# Interface mutations in a minibinder against an Emticicia DUF1444 family protein

Target, a DUF1444 family protein from Emticicia: MGILSKLSGLFNSNNKNVTQEEDKNQTQKEDIVMRAEQKEGFSEMNVGENVTKTLNLEQDRLDFLPVIRNFEENDMFHQVVVNEKLGDNIGAFIARVKVRPNGRTGIDYVMKSNLYEYKITEEEVLDISFQNIKKAKLKIEGLKDPATGENMISISSQIGLATCILYDSNFIDKLKADIKADDLHVTIINSGTVALSIPNGSFEENLERIVLESNYRDVVAIDPSTYLWENQTLQLVRKYRDAQ

Starting minibinder, 63 residues: MRRRNDDIFSSLLLFRVAERFGGDDFEFWRYERDDDGDYRFPKSYSVEEFRAIVQFELRFGRR

In silico complex, binder last:
Amino acid sequence: MGILSKLSGLFNSNNKNVTQEEDKNQTQKEDIVMRAEQKEGFSEMNVGENVTKTLNLEQDRLDFLPVIRNFEENDMFHQVVVNEKLGDNIGAFIARVKVRPNGRTGIDYVMKSNLYEYKITEEEVLDISFQNIKKAKLKIEGLKDPATGENMISISSQIGLATCILYDSNFIDKLKADIKADDLHVTIINSGTVALSIPNGSFEENLERIVLESNYRDVVAIDPSTYLWENQTLQLVRKYRDAQ
Amino acid sequence: MRRRNDDIFSSLLLFRVAERFGGDDFEFWRYERDDDGDYRFPKSYSVEEFRAIVQFELRFGRR
């Protein structure tokens, strides 16, 4: 009880004890939502130098990753960024993703107009991005209830993009099989944390409470939500709140 | 360690779920990554073992 309570309190208090969080609250939180989606490249720059960024496929392809975010039919974003819809209101948007020296994950979306300069197709970008998913360095863990034998899975990422696992439908099906689930819920807490659970199972009520009580700001516009995983697609079950 | 917490949230979520059940007898498990980056069979841990692993990772970061 005591040790579990301390670790749980650390989970909630992490935002308070991180000096980065306060600096982020002033500039970076407002900046994260707008600039991460609009930034053309990494923040490294040489002051006083006029640098025209030339795209280099051989370098850039190493950084392609699927960024999972809200997909809105009336939003121009999916018309200009290389993407693949994954289900109800959710899609994979391909970006050049790098961890900056300051520890922040930089996201620079691959525009459909970039394809001409790269001299590759949209489908090739999607495939390269799929092959790069392991670069998110996912940590996949679970919890088993000894009374029922039921499992849940929790996924995080060293670069804060755990949601990119959702682009790997065969791997999600493997995880579903590993916990012997007939049906599977996928819960997105934020872009850095995803849970897999049995619909209406013993863990689900407490998981949903934790999501509702969480106050994480996210650099990616992805609503905390629960989806039904069916036919390798995501069907919206519940949205907890709008992305901040 | 600048980004010490990025991948710890999955572990903390599991502890928080377990705490709400009030049970100390839950089994924790973690997939291992091989040299190719593929995930292999999970290792199981008691609450005490998993807590020690997470506490170590909080202090020294995860490799």
């Amino acid at each position: 009880m005591g040790i579990l309570s301390k670790l749980s309190g650390l989970f909630n208090s992490n935002n308070k004890n991180v000096t980065q969080e306060e600096d982020k609250n002033q500039t970076q939180k407002e900046d994260i939502v707008m600039r991460a989606e609009q930034k053309e490249g990494f923040s490294e720059m040489n002051v006083g130098e006029n640098v025209t960024k030339t795209l280099n496929l051989e370098q850039d392809r190493l950084d392609f990753l699927p960024v999972i975010r809200n997909f809105e039919e009336n939003d121009m974003f999916h018309q200009v960024v290389v993407n693949e819809k994954l289900g109800d209101n959710i899609g994979a948007f391909i970006a050049r993703v790098k961890v900056r020296p300051n520890g922040r994950t930089g996201i620079d979306y691959v525009m459909k107009s970039n394809l001409y300069e790269y001299k590759i197709t949209e489908e090739e970008v999607l495939d390269i991005s799929f092959q790069n998913i392991k670069k998110a360095k996912l940590k996949i863990e679970g919890l088993k209830d000894p009374a029922t034998g039921e499992n849940m899975i929790s996924i995080s990422s060293q670069i804060g993009l755990a949601t990119c696992i959702l682009y790997d439908s065969n791997f999600i099906d493997k995880l579903k099989a590993d916990i012997k689930a007939d049906d599977l819920h996928v819960t997105i807490i934020n872009s850095g944390t995803v849970a897999l659970s049995i619909p209406n199972g013993s863990f689900e009520e407490n998981l949903e409470r934790i999501v509702l009580e969480s106050n994480y700001r996210d650099v990616v516009a992805i609503d905390p939500s629960t989806y039904l995983w069916e036919n390798q697609t995501l069907q919206l079950v519940r949205k907890y709140r709008d992305a901040q | 360690m600048r980004r010490r917490n990025d991948d710890i949230f999955s572990s903390l979520l599991l502890f928080r779920v377990a705490e709400r059940f009030g049970g100390d007898d839950f089994e924790f498990w973690r997939y291992e990554r091989d040299d190719d980056g593929d995930y292999r069979f999970p290792k199981s841990y008691s609450v005490e073992e998993f807590r020690a692993i997470v506490q170590f990772e909080l202090r020294f970061g995860r490799r």

The binder's first helix lies across target strand residues E141, L143, M152 and S154 and reaches the target helix bearing F203 and I210. Binder residues 27 to 31 pair, backbone to backbone, with the target strand spanning I140 to K144. All structures and binding outcomes here come from computation, not measurement.

Each round mutates the working design, the best binder so far, and mutations carry forward only where stated.

## The pairing strand and nearby positions

Round 1 makes D25->R in a binder loop that rests against target P146. With this mutation, the complex is predicted to form about as readily. The arginine makes a salt bridge with target D145, which may be worth little at the rim of the interface.

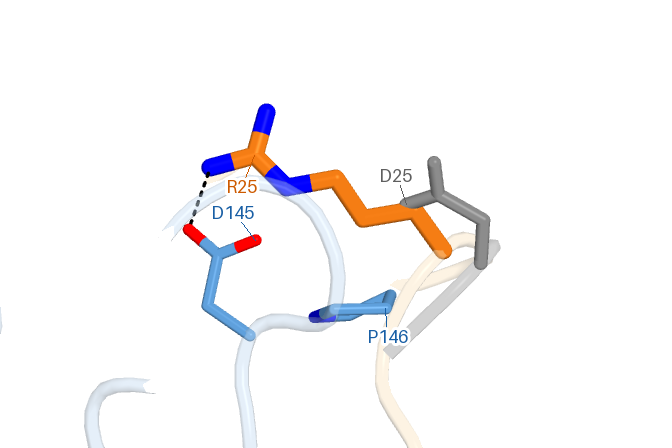
D25->R beside target D145 and P146, with the old side chain gray, the new one orange and target residues blue. Dashes in these pictures mark polar contacts in a single prediction; only those that persist from model to model count as bonds in the text.

Round 2 makes F28->Y on the binder strand, against target L143. With it in place, predicted binding stays level. Tyrosine keeps that contact, so the added hydroxyl appears to matter little.

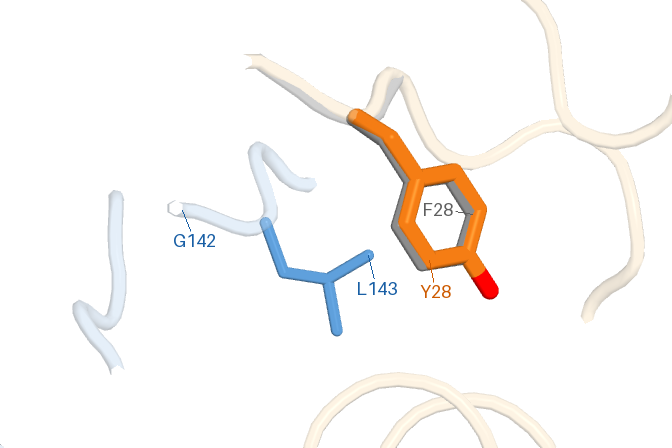
F28->Y near target G142 and L143, with the old binder overlaid on the new pose.

Round 3 combines F9->Y + Y31->V. Binder F9 touches target F11 and N14, while Y31 contacts target I140 and L175 and hydrogen-bonds to D178. With both included, the binder is expected to underperform the working design. The pose shifts and Y9 meets target Y216. V31 keeps the backbone pairing and reaches target F171 but loses L175 and D178, a plausible cost, although either mutation could be responsible.

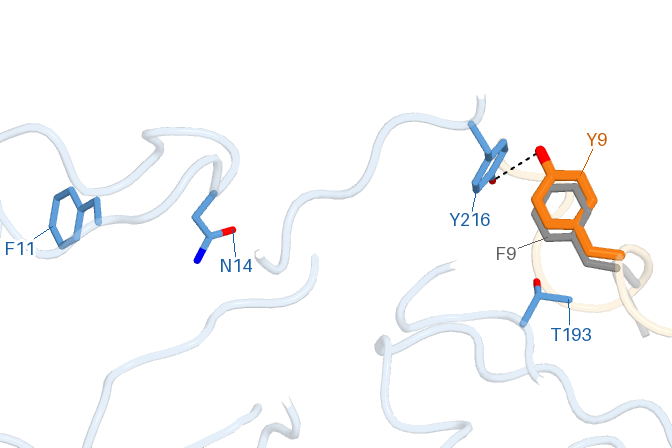
F9->Y with target F11, N14, T193 and Y216.

## The N-terminal segment and the contacts near target L138

Round 4 makes R3->K, where the binder's loop arginine hydrogen-bonds to the backbone of target G103. In the model, this makes the binder neither tighter nor looser. Lysine finds no lasting partner, suggesting that the bond is dispensable.

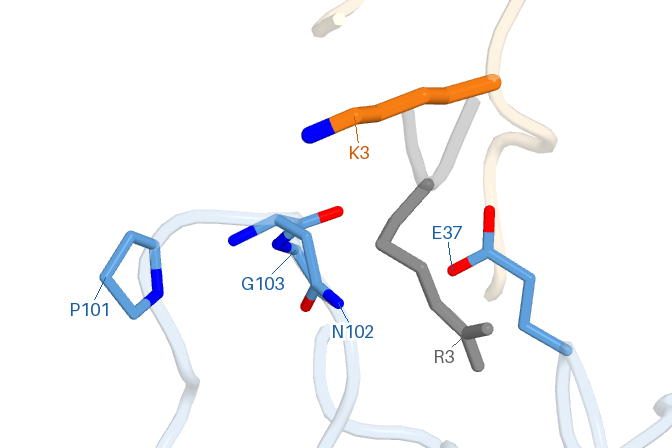
R3->K overlaid near target E37, P101, N102 and G103.

Round 5 combines S10->H + D36->Y. Binder S10, in the first helix, hydrogen-bonds to target E141, S154 and S156, and the backbone of D36 bonds to target K134. Following these mutations, the binder is predicted to bind far less tightly. H10 still bonds to all three partners, but binder D7 and S11 lose backbone hydrogen bonds, and Y36 has no stable contact. The imidazole may crowd a serine-sized site, though its effect is not isolated.

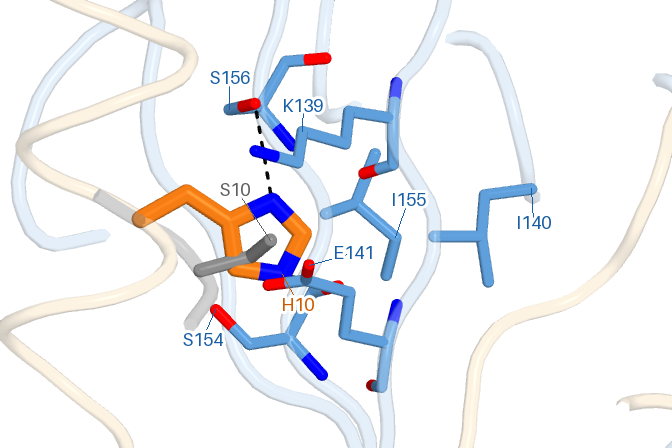
S10->H among target K139 to E141 and S154 to S156.

Round 6 makes Y39->K. The binder tyrosine lies against target I140 and F171 and hydrogen-bonds to the L138 backbone. If the binder takes this mutation, the complex is expected to form less readily. Lysine only grazes target K174, and binder S10 loses its bond to target S156. A flexible, charged chain probably covers this hydrophobic patch less well than a ring.

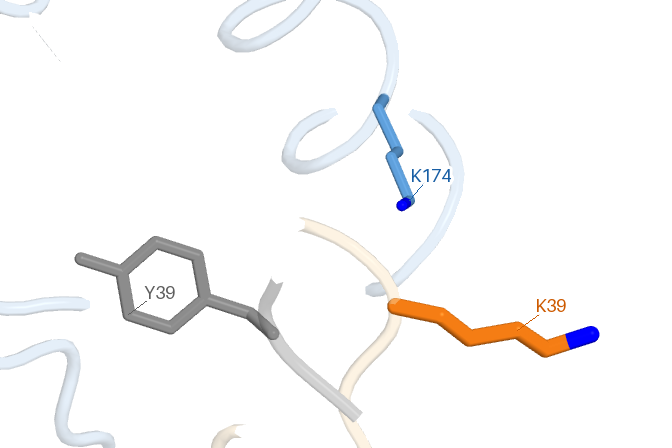
Y39->K overlaid beside target K174.

Round 7 makes S11->N, at a binder helix position that bonds to target E141 through both backbone and side chain. With it in place, computed binding falls. Asparagine merely brushes target K139 and E141, the pose moves, and binder D7 loses its backbone bonds. The longer amide apparently cannot reproduce the hydroxyl's geometry.

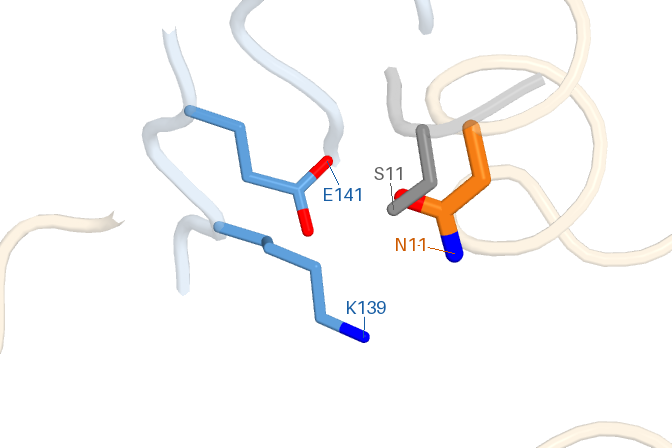
S11->N with target K139 and E141.

Round 8 makes D6->R, where the binder's loop aspartate touches target Q158. As long as it is included, the binder is predicted to outbind the working design. In a shifted pose, arginine hydrogen-bonds to target T105 and the backbones of G41 and I159, and lies along G160. Its reach and multiple donors likely suit these loop carbonyls. D6->R joins the working design.

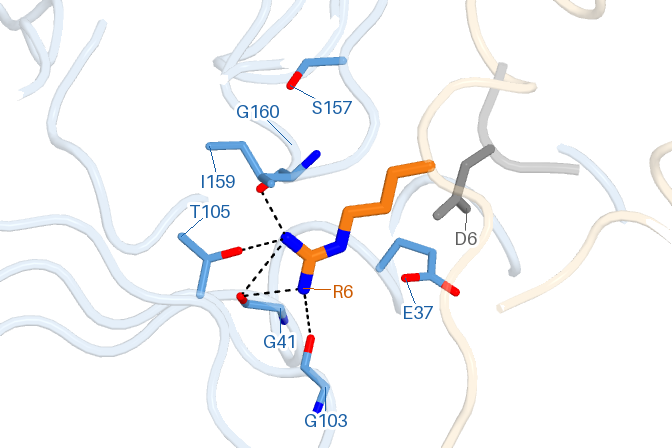
D6->R with target G41, T105, I159, G160 and their neighbours.

Round 9 makes R33->W in the binder's second strand, where arginine bonds to the backbone of target K134. This likely makes a looser binder, according to the prediction. Tryptophan makes only glancing contact with target L138, and the pose shifts. Its bulk may be awkward here, but the contacts do not settle the cause.

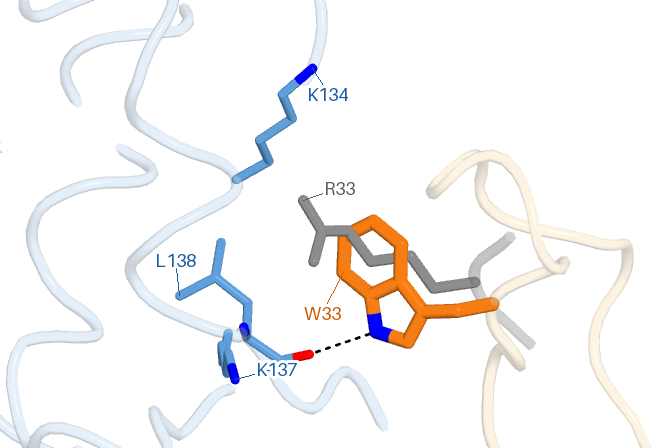
R33->W near target K134, K137 and L138.

## The first helix and the adjoining strands

Round 10 combines L13->A + D24->A. Binder L13 nestles among target I189, L207 and I210, whereas loop residue D24 has no regular partner. Following these mutations, the modelled binder holds the target far less tightly. A13 scarcely reaches target I210 and A24 remains unengaged. The pose shifts, and binder R6 trades target G41 and T105 for other partners. Lost hydrophobic filling at position 13 is the likelier cause, although it is not tested alone.

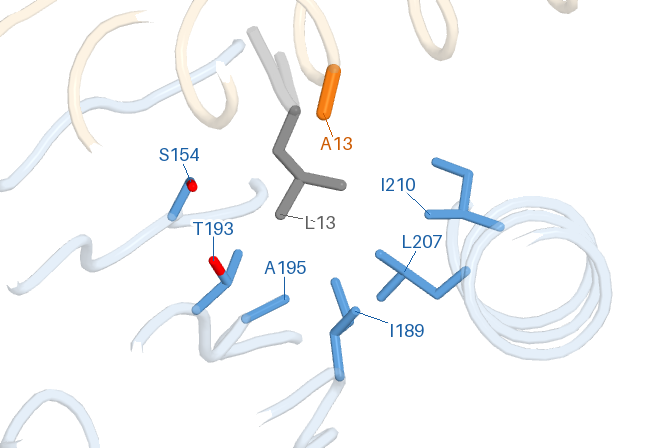
L13->A with target I189, L207, I210 and surrounding residues.

Round 11 combines R16->H + E27->A. Binder R16 forms salt bridges with target D31 and E213 and touches I210, while E27 pairs with and leans on target K144. With these mutations, the complex is predicted to form less readily. H16 only skims target I210, A27 keeps just the backbone pairing, and binder R6 loses hydrogen bonds as the pose moves. The cost could arise at either position or from the disturbance of R6.

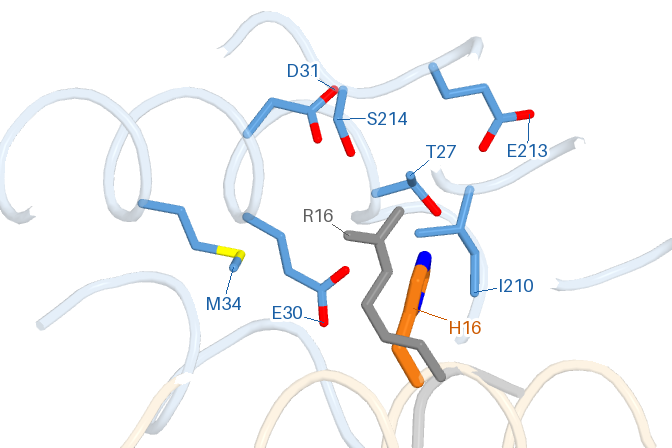
R16->H with target D31, I210, E213 and nearby residues.

Round 12 combines F21->M + R33->I. Binder F21 sits against target S202 and F203, and R33 bonds to the target K134 backbone. With both mutations in place, predicted binding rises. The pose shifts, methionine keeps both partners and adds target N206, and isoleucine lightly touches target L138. The flexible methionine may fit the target helix better, but the credit cannot be divided. The K134 bond is evidently not essential. Both mutations join the working design.

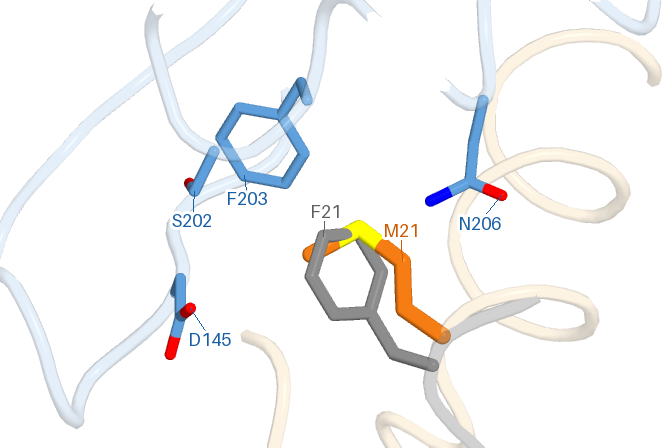
F21->M overlaid near target D145, S202, F203 and N206.

Round 13 makes R30->N on the binder's pairing strand. The arginine forms a salt bridge with target E141 and lies against the like-charged K139. With this mutation included, the binder is expected to underperform the working design by a wide margin. Asparagine touches only target E141, and the pose shifts. Losing the salt bridge probably outweighs any relief from repulsion.

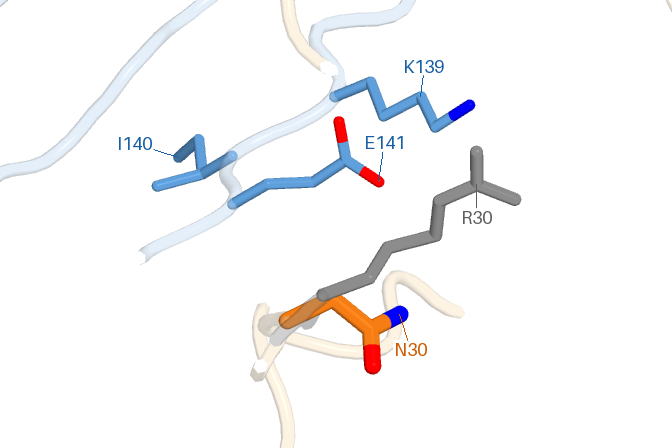
R30->N with target K139, I140 and E141.

Round 14 combines R16->A + D34->G. In the current working design, binder R16 touches only target I210, and D34 has no persistent contact. The pair is predicted to make the binder neither tighter nor looser. In a shifted pose, A16 contacts target S8 and I210, G34 stays unengaged, and the binder helix picks up target L7 and F11. With its salt bridges already absent, R16 may have little to lose.

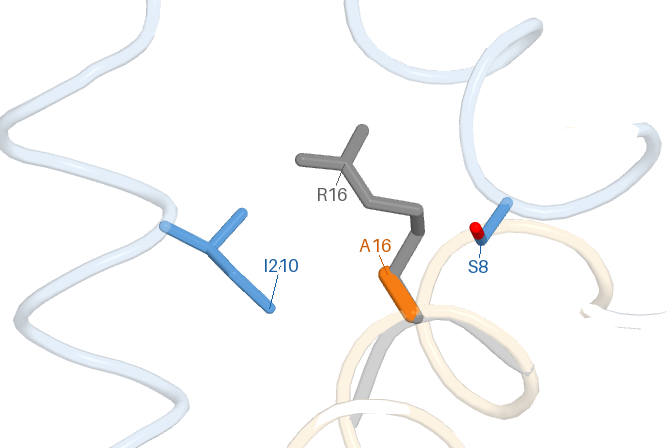
R16->A overlaid beside target S8 and I210.

Round 15 combines R30->K + E57->D. Binder R30 forms a salt bridge with target E141, and E57, in the binder's second helix, forms one with target K139. Following these mutations, the binder is computed to bind less tightly. The pose shifts and D57 keeps its bridge, while K30 touches target E141 without forming one. Together with round 13, this suggests that arginine's reach and guanidinium group matter beyond charge alone, though D57 may contribute.

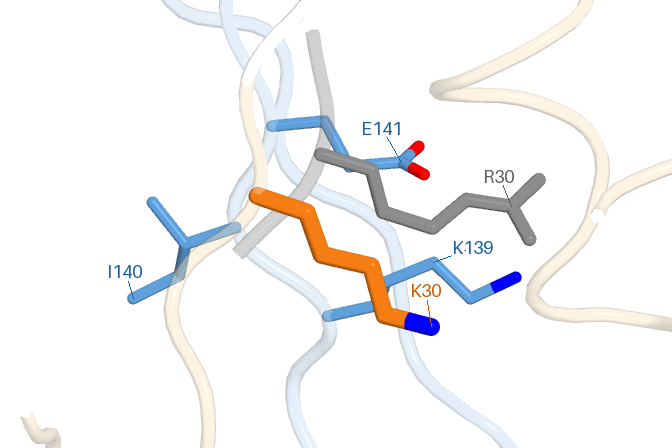
R30->K with target K139, I140 and E141.

Round 16 combines F9->Q + F15->L. Binder F9 now rests on target M34 and E37, and F15 has no consistent partner. If the binder takes both mutations, the complex is predicted to form about as readily. Q9 and L15 make faint contact with target T193 and L7, respectively, so neither ring appears necessary in this pose.

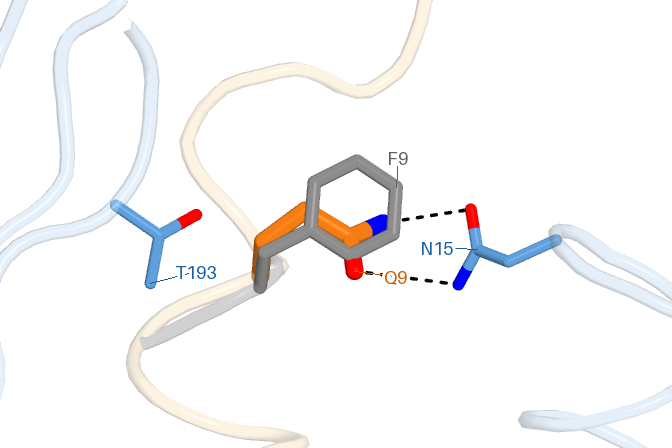
F9->Q overlaid near target N15 and T193.

## The whole interface

The best design by prediction carries D6->R + F21->M + R33->I: MRRRNRDIFSSLLLFRVAERMGGDDFEFWRYEIDDDGDYRFPKSYSVEEFRAIVQFELRFGRR

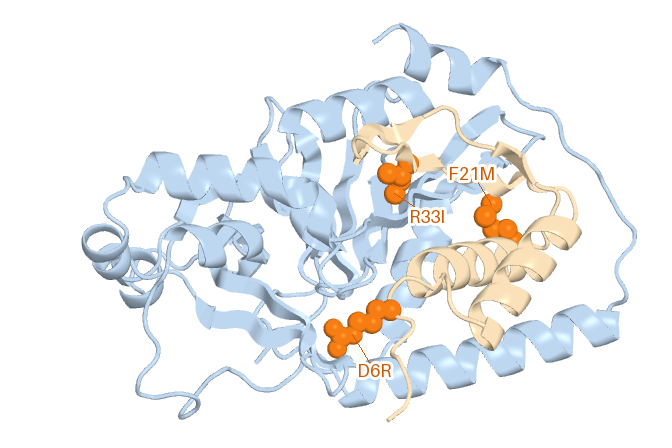
The final complex, with the target pale blue, the binder pale orange and the side chains changed by D6->R + F21->M + R33->I as orange spheres.

The predictions favor a binder that surrounds target E141 with closely fitted polar groups: serines at binder positions 10 and 11, and arginine at 30. They also favor arginine at 6 to reach the target's loop carbonyls, and tyrosine at 39 to cover target I140 and F171. Leucine at 13, tyrosine at 31, and methionine at 21 together with isoleucine at 33 appear preferred too, although these, like serine at 10, are supported only by paired mutations.

The changes to avoid are enlarging the serines, shortening R30, trimming side chains that cover hydrophobic patches, and placing lysine at 39 or tryptophan at 33. Binder positions 3, 25 and 28 tolerate the substitutions tried, as do 9, 15, 16 and 34 in particular pairs, but none of these changes brings a predicted gain.